Researcher: The target is a lipocalin-like domain-containing protein from Saprospirales. The site spans several of its strands and their adjoining loops.

Target sequence: MIMKYQLILLALIALSSCQKANDKNPMLYGKWQGTEWLIMDKPSDIDASQVHFEFKEEGAYSASFGSQNQSGIWRTDKDKLYTTETGKQEIMVKLLKVDAAVLEFEMNRGGQKEILKLAKQ

Starting minibinder, 92 residues: DDDYYFSMFDEDYLSVKEAKQYNRARKQARKEMGFLAGMPEEEQNKLMYKSYIQLRRAARKAEKQGKKPYSQKEQQRLFREFLQQNFYRYLQ

The predicted pose of the binder on its target:
């Protein structure tokens, strides 16, 4: 009797976990520092090392670029990263590469393609 | 599909909703406005982005004035008008 209820409860938890599994890529967890910032596929003079990101398993993120800071919540869906800075609307960027050591975002600003490359800390 | 992805740390960002609207508007404009095909891709993208921002500003102004939100048809018409105006300026 008790074993049957535990299996039903575990199944309900597993269903919730399956619904969550599509909203956070675990390769993003942790801290990242910028290494390169490309504009229109060319190296830029932006000091990418001033960029820091932290993605937490519970769905919070923080980021900085020099004196600029932001924090909020994040989620992923396939090759897209969505962030919602507190008090603002959700944005999306494209994940070009995410592995244990390297993270690459594709973004666009003013109609110009940008790529931000980061390394795991 | 060519999705527009917004730059983090940009004060003039497009939200996810705005980016989806922008992506649809870009695709439709490429079909309807032949002058876009004659432009370098980088300049074409800058023109369309500028025109969308002008549409967004007009829509936000109307909202602040308590006016009815623009319909999809009105948004498309205004976007095309801004595109045409910006193309003429680009030629000069």
């Amino acid at each position: 009797m008790i074993m049957k209820y535990q299996l039903i409860l575990l199944a309900l938890i597993a269903l919730s976990s399956c619904q969550k599994a599509n909203d956070k890529n675990p390769m993003l967890y942790g801290k990242w520092q910028g290494t390169e910032w490309l504009i229109m596929d060319k190296p830029s003079d932006i000091d990418a090392s001033q960029v820091h990101f932290e993605f937490k398993e519970e769905g919070a993120y923080s980021a900085s670029f020099g004196s600029q800071n932001q924090s909020g919540i994040w989620r992923t869906d396939k090759d897209k990263l969505y962030t919602t800075e507190t008090g603002k609307q959700e944005i999306m960027v494209k994940l070009l590469k995410v592995d244990a050591a390297v993270l690459e975002f594709e973004m666009n600003r003013g109609g110009q393609k940008e790529i931000l490359k980061l390394a795991k800390q | 599909d060519d999705d527009y992805y917004f730059s983090m740390f940009d004060e003039d960002y497009l939200s996810v909703k705005e980016a989806k609207q922008y992506n649809r508007a870009r695709k439709q404009a490429r079909k309807e406005m032949g002058f876009l095909a004659g432009m370098p891709e980088e300049e074409q993208n800058k023109l369309m982005y500028k025109s969308y921002i002008q549409l967004r500003r007009a829509a936000r102004k109307a909202e602040k004035q308590g006016k009815k939100p623009y319909s999809q048809k009105e948004q498309q018409r205004l976007f095309r008008e801004f595109l045409q105006q910006n193309f003429y300026r680009y030629l000069q």

Modeller: Every structure and outcome here is computed, with nothing measured in an assay.

Researcher: Would ordering p.Phe6Val give me a better binder than I have now?

Modeller: Yes, a better one is predicted, and it becomes the baseline. Like phenylalanine, valine in this binder loop rests against target Ile91 and hydrogen-bonds to target Met92, backbone to backbone. Binder Met8 newly reaches target Phe105, so the smaller side chain may let its neighbours settle.

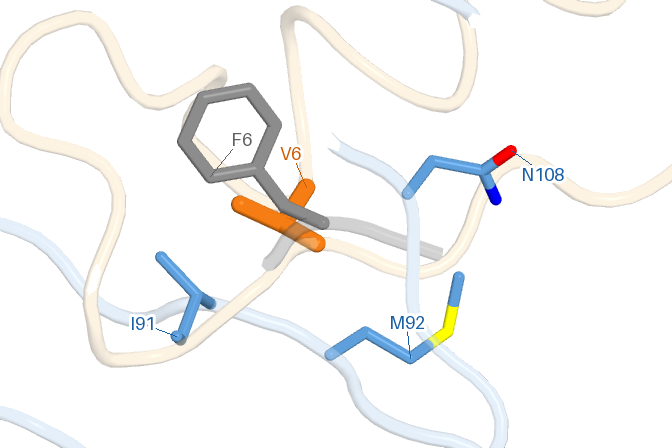
The p.Phe6Val substitution, with the old side chain gray, the new one orange, and target Ile91, Met92 and Asn108 blue. The close-ups each come from a single predicted structure, whose polar contacts are dashed; a bond that most other predictions lack is treated as absent in the text.

Researcher: How does p.Val6Ile/p.Met8Tyr affect the thermodynamic favourability of binding?

Modeller: It is predicted to fall sharply. Isoleucine keeps valine's contacts. Tyrosine occupies methionine's pocket among target Phe53, Ile91, Val93 and Phe105, and hydrogen-bonds to target Thr83. Burying a hydroxyl there may be costly, but either substitution could be responsible.

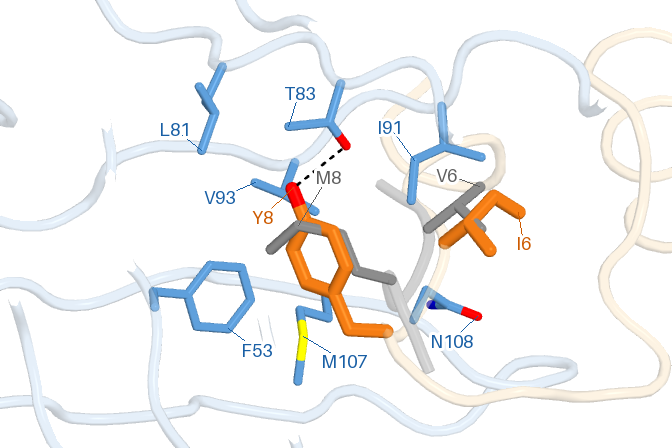
The p.Val6Ile/p.Met8Tyr substitutions with target Phe53, Thr83, Ile91 and Val93.

Researcher: Does p.Asp1Asn/p.Tyr5Ala favour binding or disfavour it?

Modeller: It strongly disfavours predicted binding. Binder residue 1 loses its salt bridge to target Lys94. Alanine preserves the loop's backbone bonds to target Asn108 but loses tyrosine's packing against target Lys80, Lys94 and Glu106. Both losses plausibly matter.

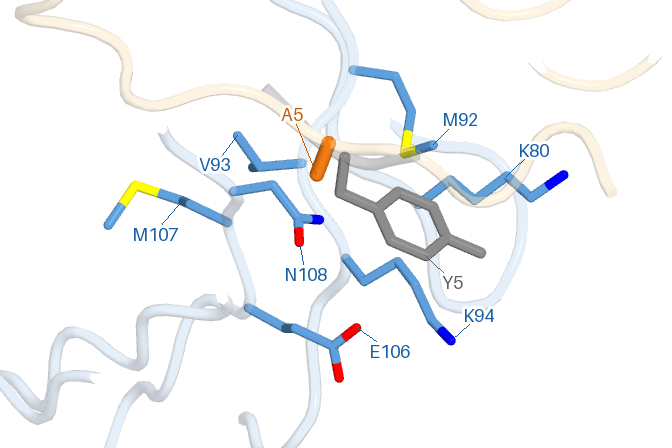
The p.Tyr5Ala substitution with target Lys80, Lys94, Glu106 and Asn108.

Researcher: What would you anticipate from p.Asp3Glu/p.Tyr13Asn?

Modeller: A decline in predicted binding. Glutamate retains the salt bridge to target Lys80. Binder Tyr13 lies along target Lys88, Gln89 and Ile91 and bonds to the Gln89 backbone, whereas asparagine only grazes Ile91, making that the likelier cause.

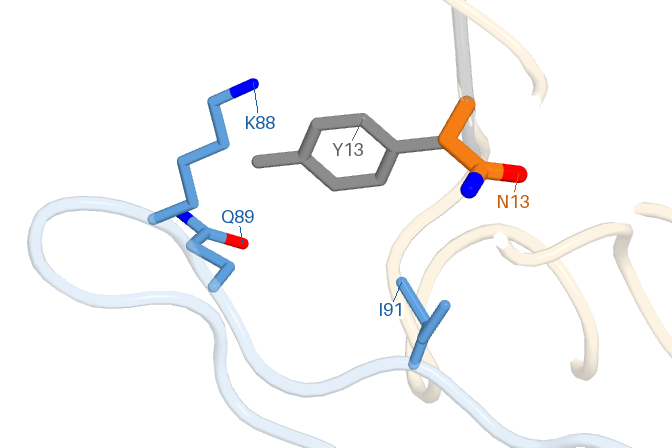
The p.Tyr13Asn substitution with target Lys88, Gln89 and Ile91.

Researcher: What does p.Met8Leu/p.Phe9Val do to the strength of the complex?

Modeller: It greatly weakens the modelled complex, leaving no reliable placement. In the baseline, binder Met8 enters the pocket and binder Phe9 meets target Trp37, Val51, Phe53 and Phe65. Shorter, branched replacements may fit these surfaces poorly.

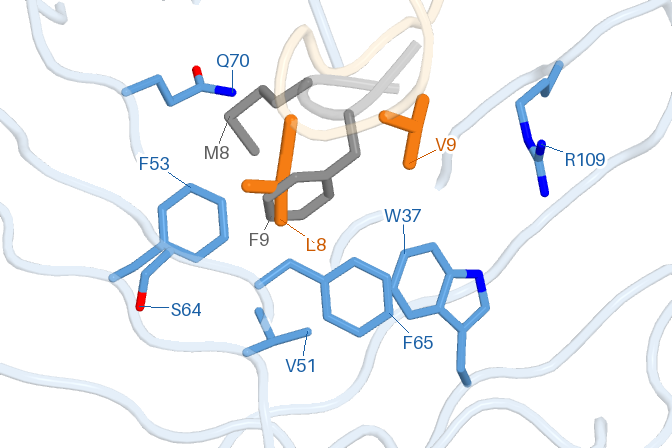
The p.Met8Leu/p.Phe9Val substitutions with target Trp37, Phe53 and Phe65.

Researcher: Rate p.Met8Phe/p.Glu42Pro as positive, negative or null for affinity.

Modeller: Positive, the prediction suggests, and both join the baseline. Phenylalanine keeps methionine's pocket partners and adds target Met107, perhaps filling the hydrophobic space better. Proline, in the binder's third helix, still touches target Met40 but lacks glutamate's hydrogen bond to target Gln112. Neither substitution earns the credit alone.

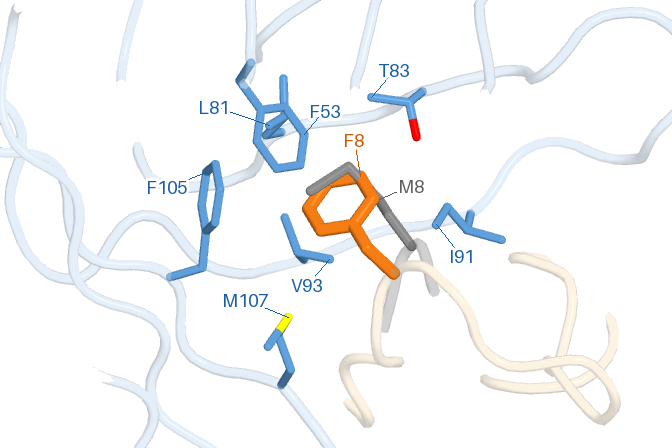
The p.Met8Phe substitution with target Phe53, Val93, Phe105 and Met107.

Researcher: Would p.Phe9Gln/p.Leu14Ile be a better binder to order?

Modeller: Yes, it is predicted to be better, and both carry forward. Glutamine gives up phenylalanine's contacts with target Phe53, Ala63, Ser64 and Gln70, and sits against target Trp37 and Phe65. Binder Phe8 now also reaches that Phe65, possibly because it has more room. Binder loop residue 14 loses a faint contact with target Ile91, and its contribution is unclear.

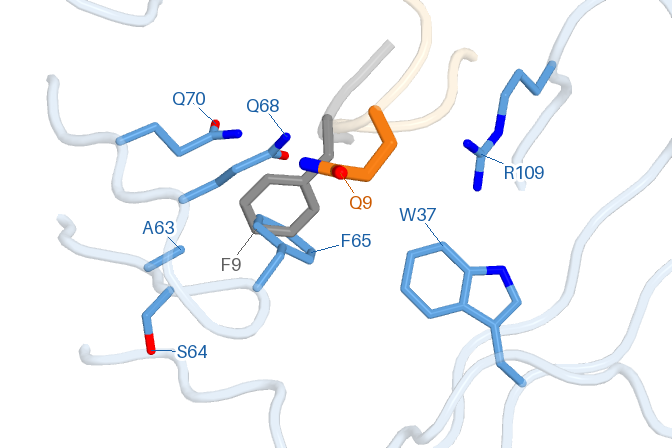
The p.Phe9Gln substitution with target Trp37, Phe65 and Gln70.

Researcher: How does the favourability of binding respond to p.Tyr5Met/p.Asn45Ala?

Modeller: It drops steeply in the prediction. Methionine loses tyrosine's contacts with target Met92 and Val93, and the backbone pairing with target Asn108 passes to binder Val6, suggesting a slipped loop. In the third helix, alanine touches target Gly111 as asparagine does.

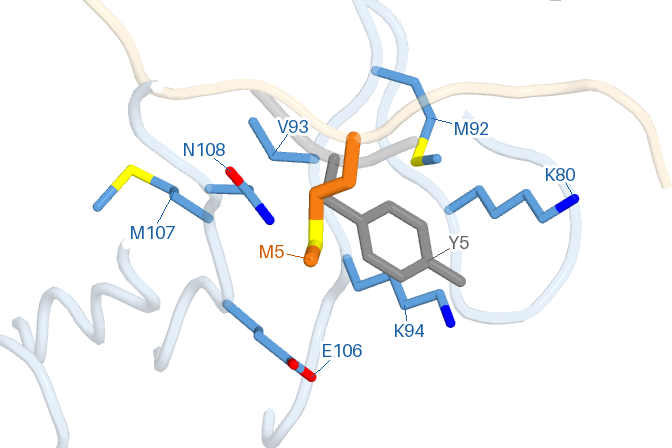
The p.Tyr5Met substitution with target Met92, Val93, Lys94 and Asn108.

Researcher: Is binding favoured or disfavoured by p.Phe8Val/p.Tyr49Asn?

Modeller: Heavily disfavoured, as computed, and the candidate has no dependable bound arrangement. Valine is probably too short for the pocket, while asparagine removes the third-helix ring that covers target Gly110 and Gly111. Their effects cannot be separated.

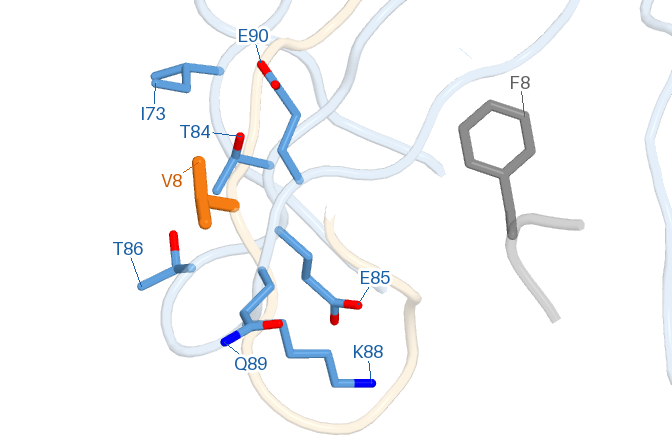
The p.Phe8Val substitution, with the candidate laid onto the baseline pose, and target Thr84, Glu85, Lys88 and Gln89.

Researcher: What outcome would you expect from p.Phe8Trp?

Modeller: Essentially no change in predicted binding, so phenylalanine stays. Tryptophan keeps the same pocket partners, reaches target Leu81 and hydrogen-bonds to target Thr83. The pocket apparently accepts a larger ring without rewarding it.

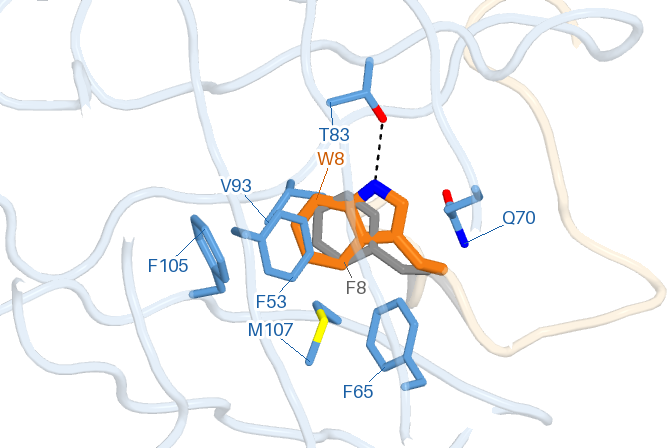
The p.Phe8Trp substitution with target Phe53, Phe65, Thr83 and Phe105.

Researcher: What happens to the strength of the complex with p.Phe8His?

Modeller: It is predicted to weaken greatly. Histidine touches target Gln70 and Ile91 but loses the rest of the pocket, including target Phe53, Phe105 and Met107. A smaller, more polar ring seems ill suited to this oily lining.

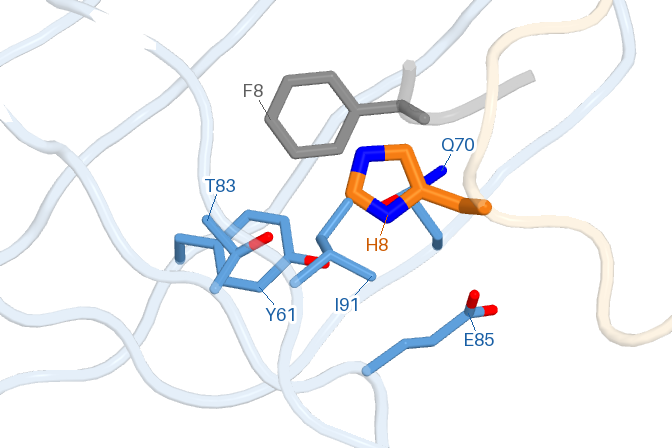
The p.Phe8His substitution, with the old binder laid onto the new pose, and target Gln70, Thr83 and Ile91.

Researcher: Is p.Phe8Leu/p.Val16Phe positive, negative or null for affinity?

Modeller: Strongly negative by prediction, with the binder's position unresolved. Leucine may underfill the pocket. Binder Val16, in the first helix, nestles against target Tyr82, Glu90, Ile91 and Met92, where phenylalanine could be too bulky.

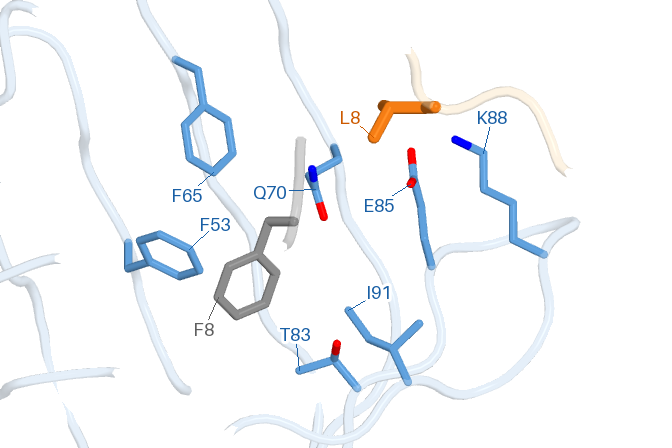
The p.Phe8Leu substitution, with the candidate laid onto the baseline pose, and target Phe53, Phe65 and Ile91.

Researcher: Would ordering p.Gln9Asn get me a better binder?

Modeller: No, an equivalent one is predicted, so glutamine stays. The shorter amide keeps target Phe65 and loses target Trp37, while its backbone bonds to target Arg109. Either amide seems acceptable here.

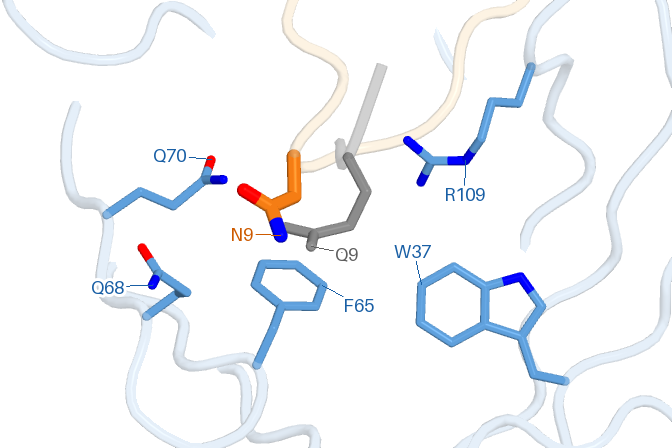
The p.Gln9Asn substitution with target Trp37, Phe65 and Arg109.

Researcher: How is thermodynamic favourability affected by p.Tyr5Trp/p.Ser7Lys?

Modeller: It goes far down in the model, and no trustworthy complex emerges. In the baseline, binder Tyr5 and Ser7 both pair with the backbone of target Asn108, and the serine also bonds to target Glu114. Larger side chains might disrupt that pairing, and lysine could repel target Arg109.

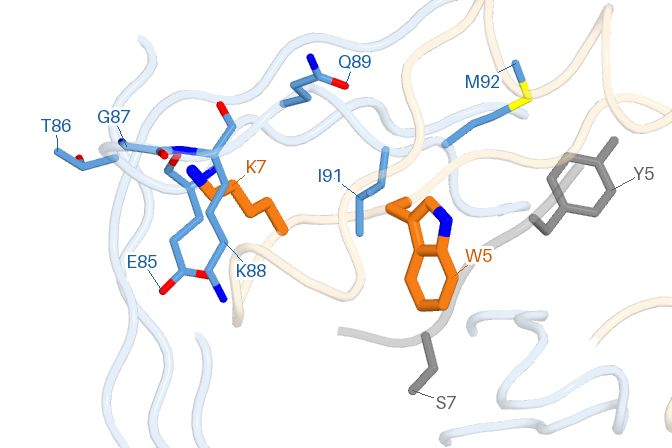
The p.Tyr5Trp/p.Ser7Lys candidate laid onto the baseline pose, with target Lys88, Gln89, Ile91 and Met92.

Researcher: Does p.Asp10Phe/p.Glu18Leu work for binding or against it?

Modeller: Strongly against, the model predicts, and it cannot place this candidate securely. Binder Asp10 lies against target Arg109 and bonds to the backbone of target Gly110, a polar setting that may not suit phenylalanine. Binder Glu18 has no lasting target contact, though an effect through its helix remains possible.

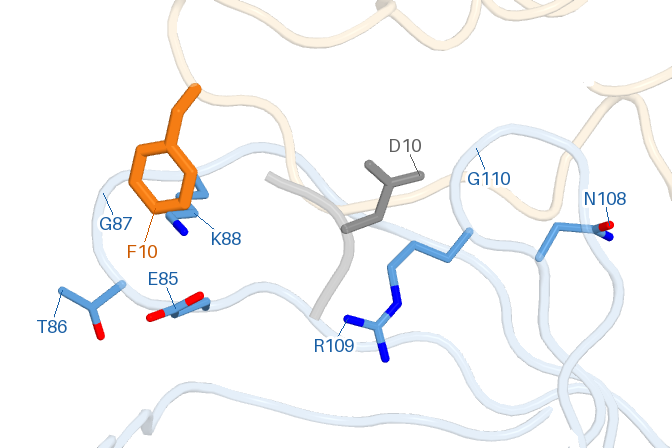
The p.Asp10Phe substitution, with the candidate laid onto the baseline pose, and target Asn108, Arg109 and Gly110.

Researcher: What would you anticipate with p.Tyr4Trp/p.Glu18Pro?

Modeller: A large predicted decline, with the binding geometry uncertain. Tryptophan may not fit where binder Tyr4 leans on target Asn108, or proline may distort the binder's first helix. The contacts do not settle it.

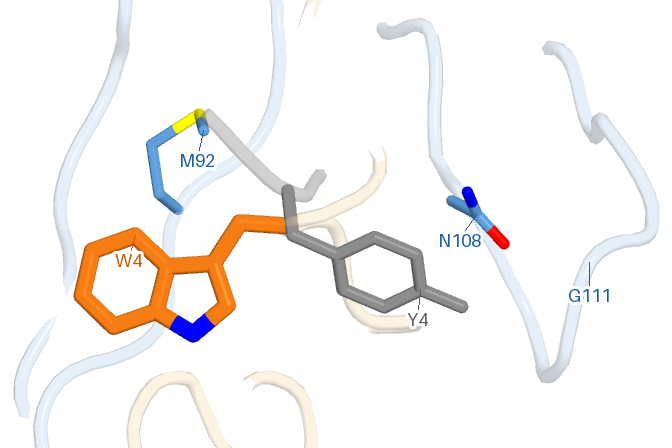
The p.Tyr4Trp substitution with target Met92, Asn108 and Gly111.

Researcher: What does p.Val6Phe/p.Phe8Leu do to the complex's strength?

Modeller: It severely weakens the predicted complex, and the binder shifts. Its new Phe6 enters the pocket by target Phe53, Val93 and Met107, losing valine's backbone bond to target Met92. Binder Leu8 is left against target Phe65 and Gln70. The pocket may be drawing in the available ring and pulling the loop out of register.

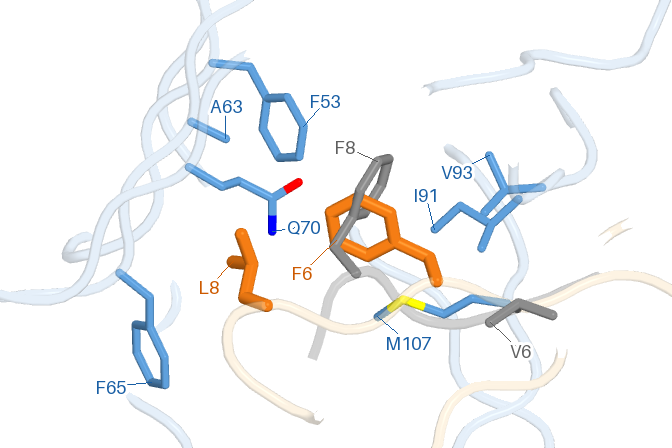
The p.Val6Phe/p.Phe8Leu substitutions with target Phe53, Phe65, Gln70 and Met107.

Researcher: Which design comes out best overall?

Modeller: The one carrying p.Phe6Val/p.Met8Phe/p.Phe9Gln/p.Leu14Ile/p.Glu42Pro. It is predicted to bind far better than the start, and its interface is modelled with confidence.

Final sequence: DDDYYVSFQDEDYISVKEAKQYNRARKQARKEMGFLAGMPEPEQNKLMYKSYIQLRRAARKAEKQGKKPYSQKEQQRLFREFLQQNFYRYLQ

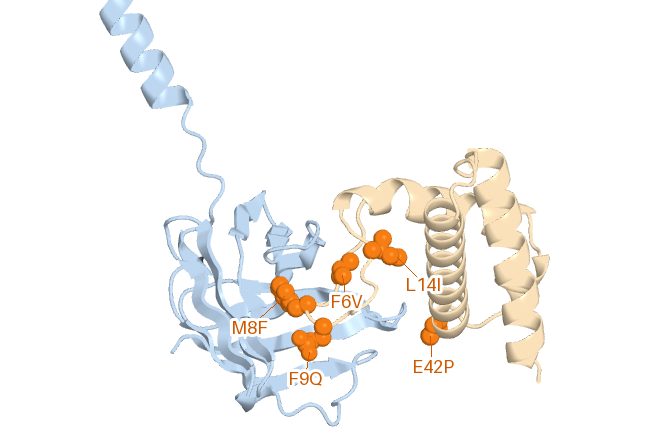
The whole final complex, with the target pale blue, the binder pale orange, and side chains that differ from the start as orange spheres.

Researcher: What does this target want from a binder?

Modeller: The predictions favour an extended binder loop whose backbone pairs with target Met92 and Asn108, placing a large hydrophobic ring at binder position 8 in the pocket. Phenylalanine and tryptophan serve about equally, while histidine does far worse. Candidates with leucine, valine or tyrosine there also fare badly, though each carries another substitution. On either side, valine is preferred to phenylalanine at binder position 6, and glutamine or asparagine suffices at 9.

They also favour keeping the binder's supporting contacts: tyrosines at 4, 5, 13 and 49 for packing, acidic residues at 3 and 10 beside target Lys80 and Arg109, and the compact binder Ser7 and Val16. That evidence is less direct, since those positions change only in paired substitutions. Above all, the predictions argue against underfilling the pocket or disturbing the backbone pairing beside it.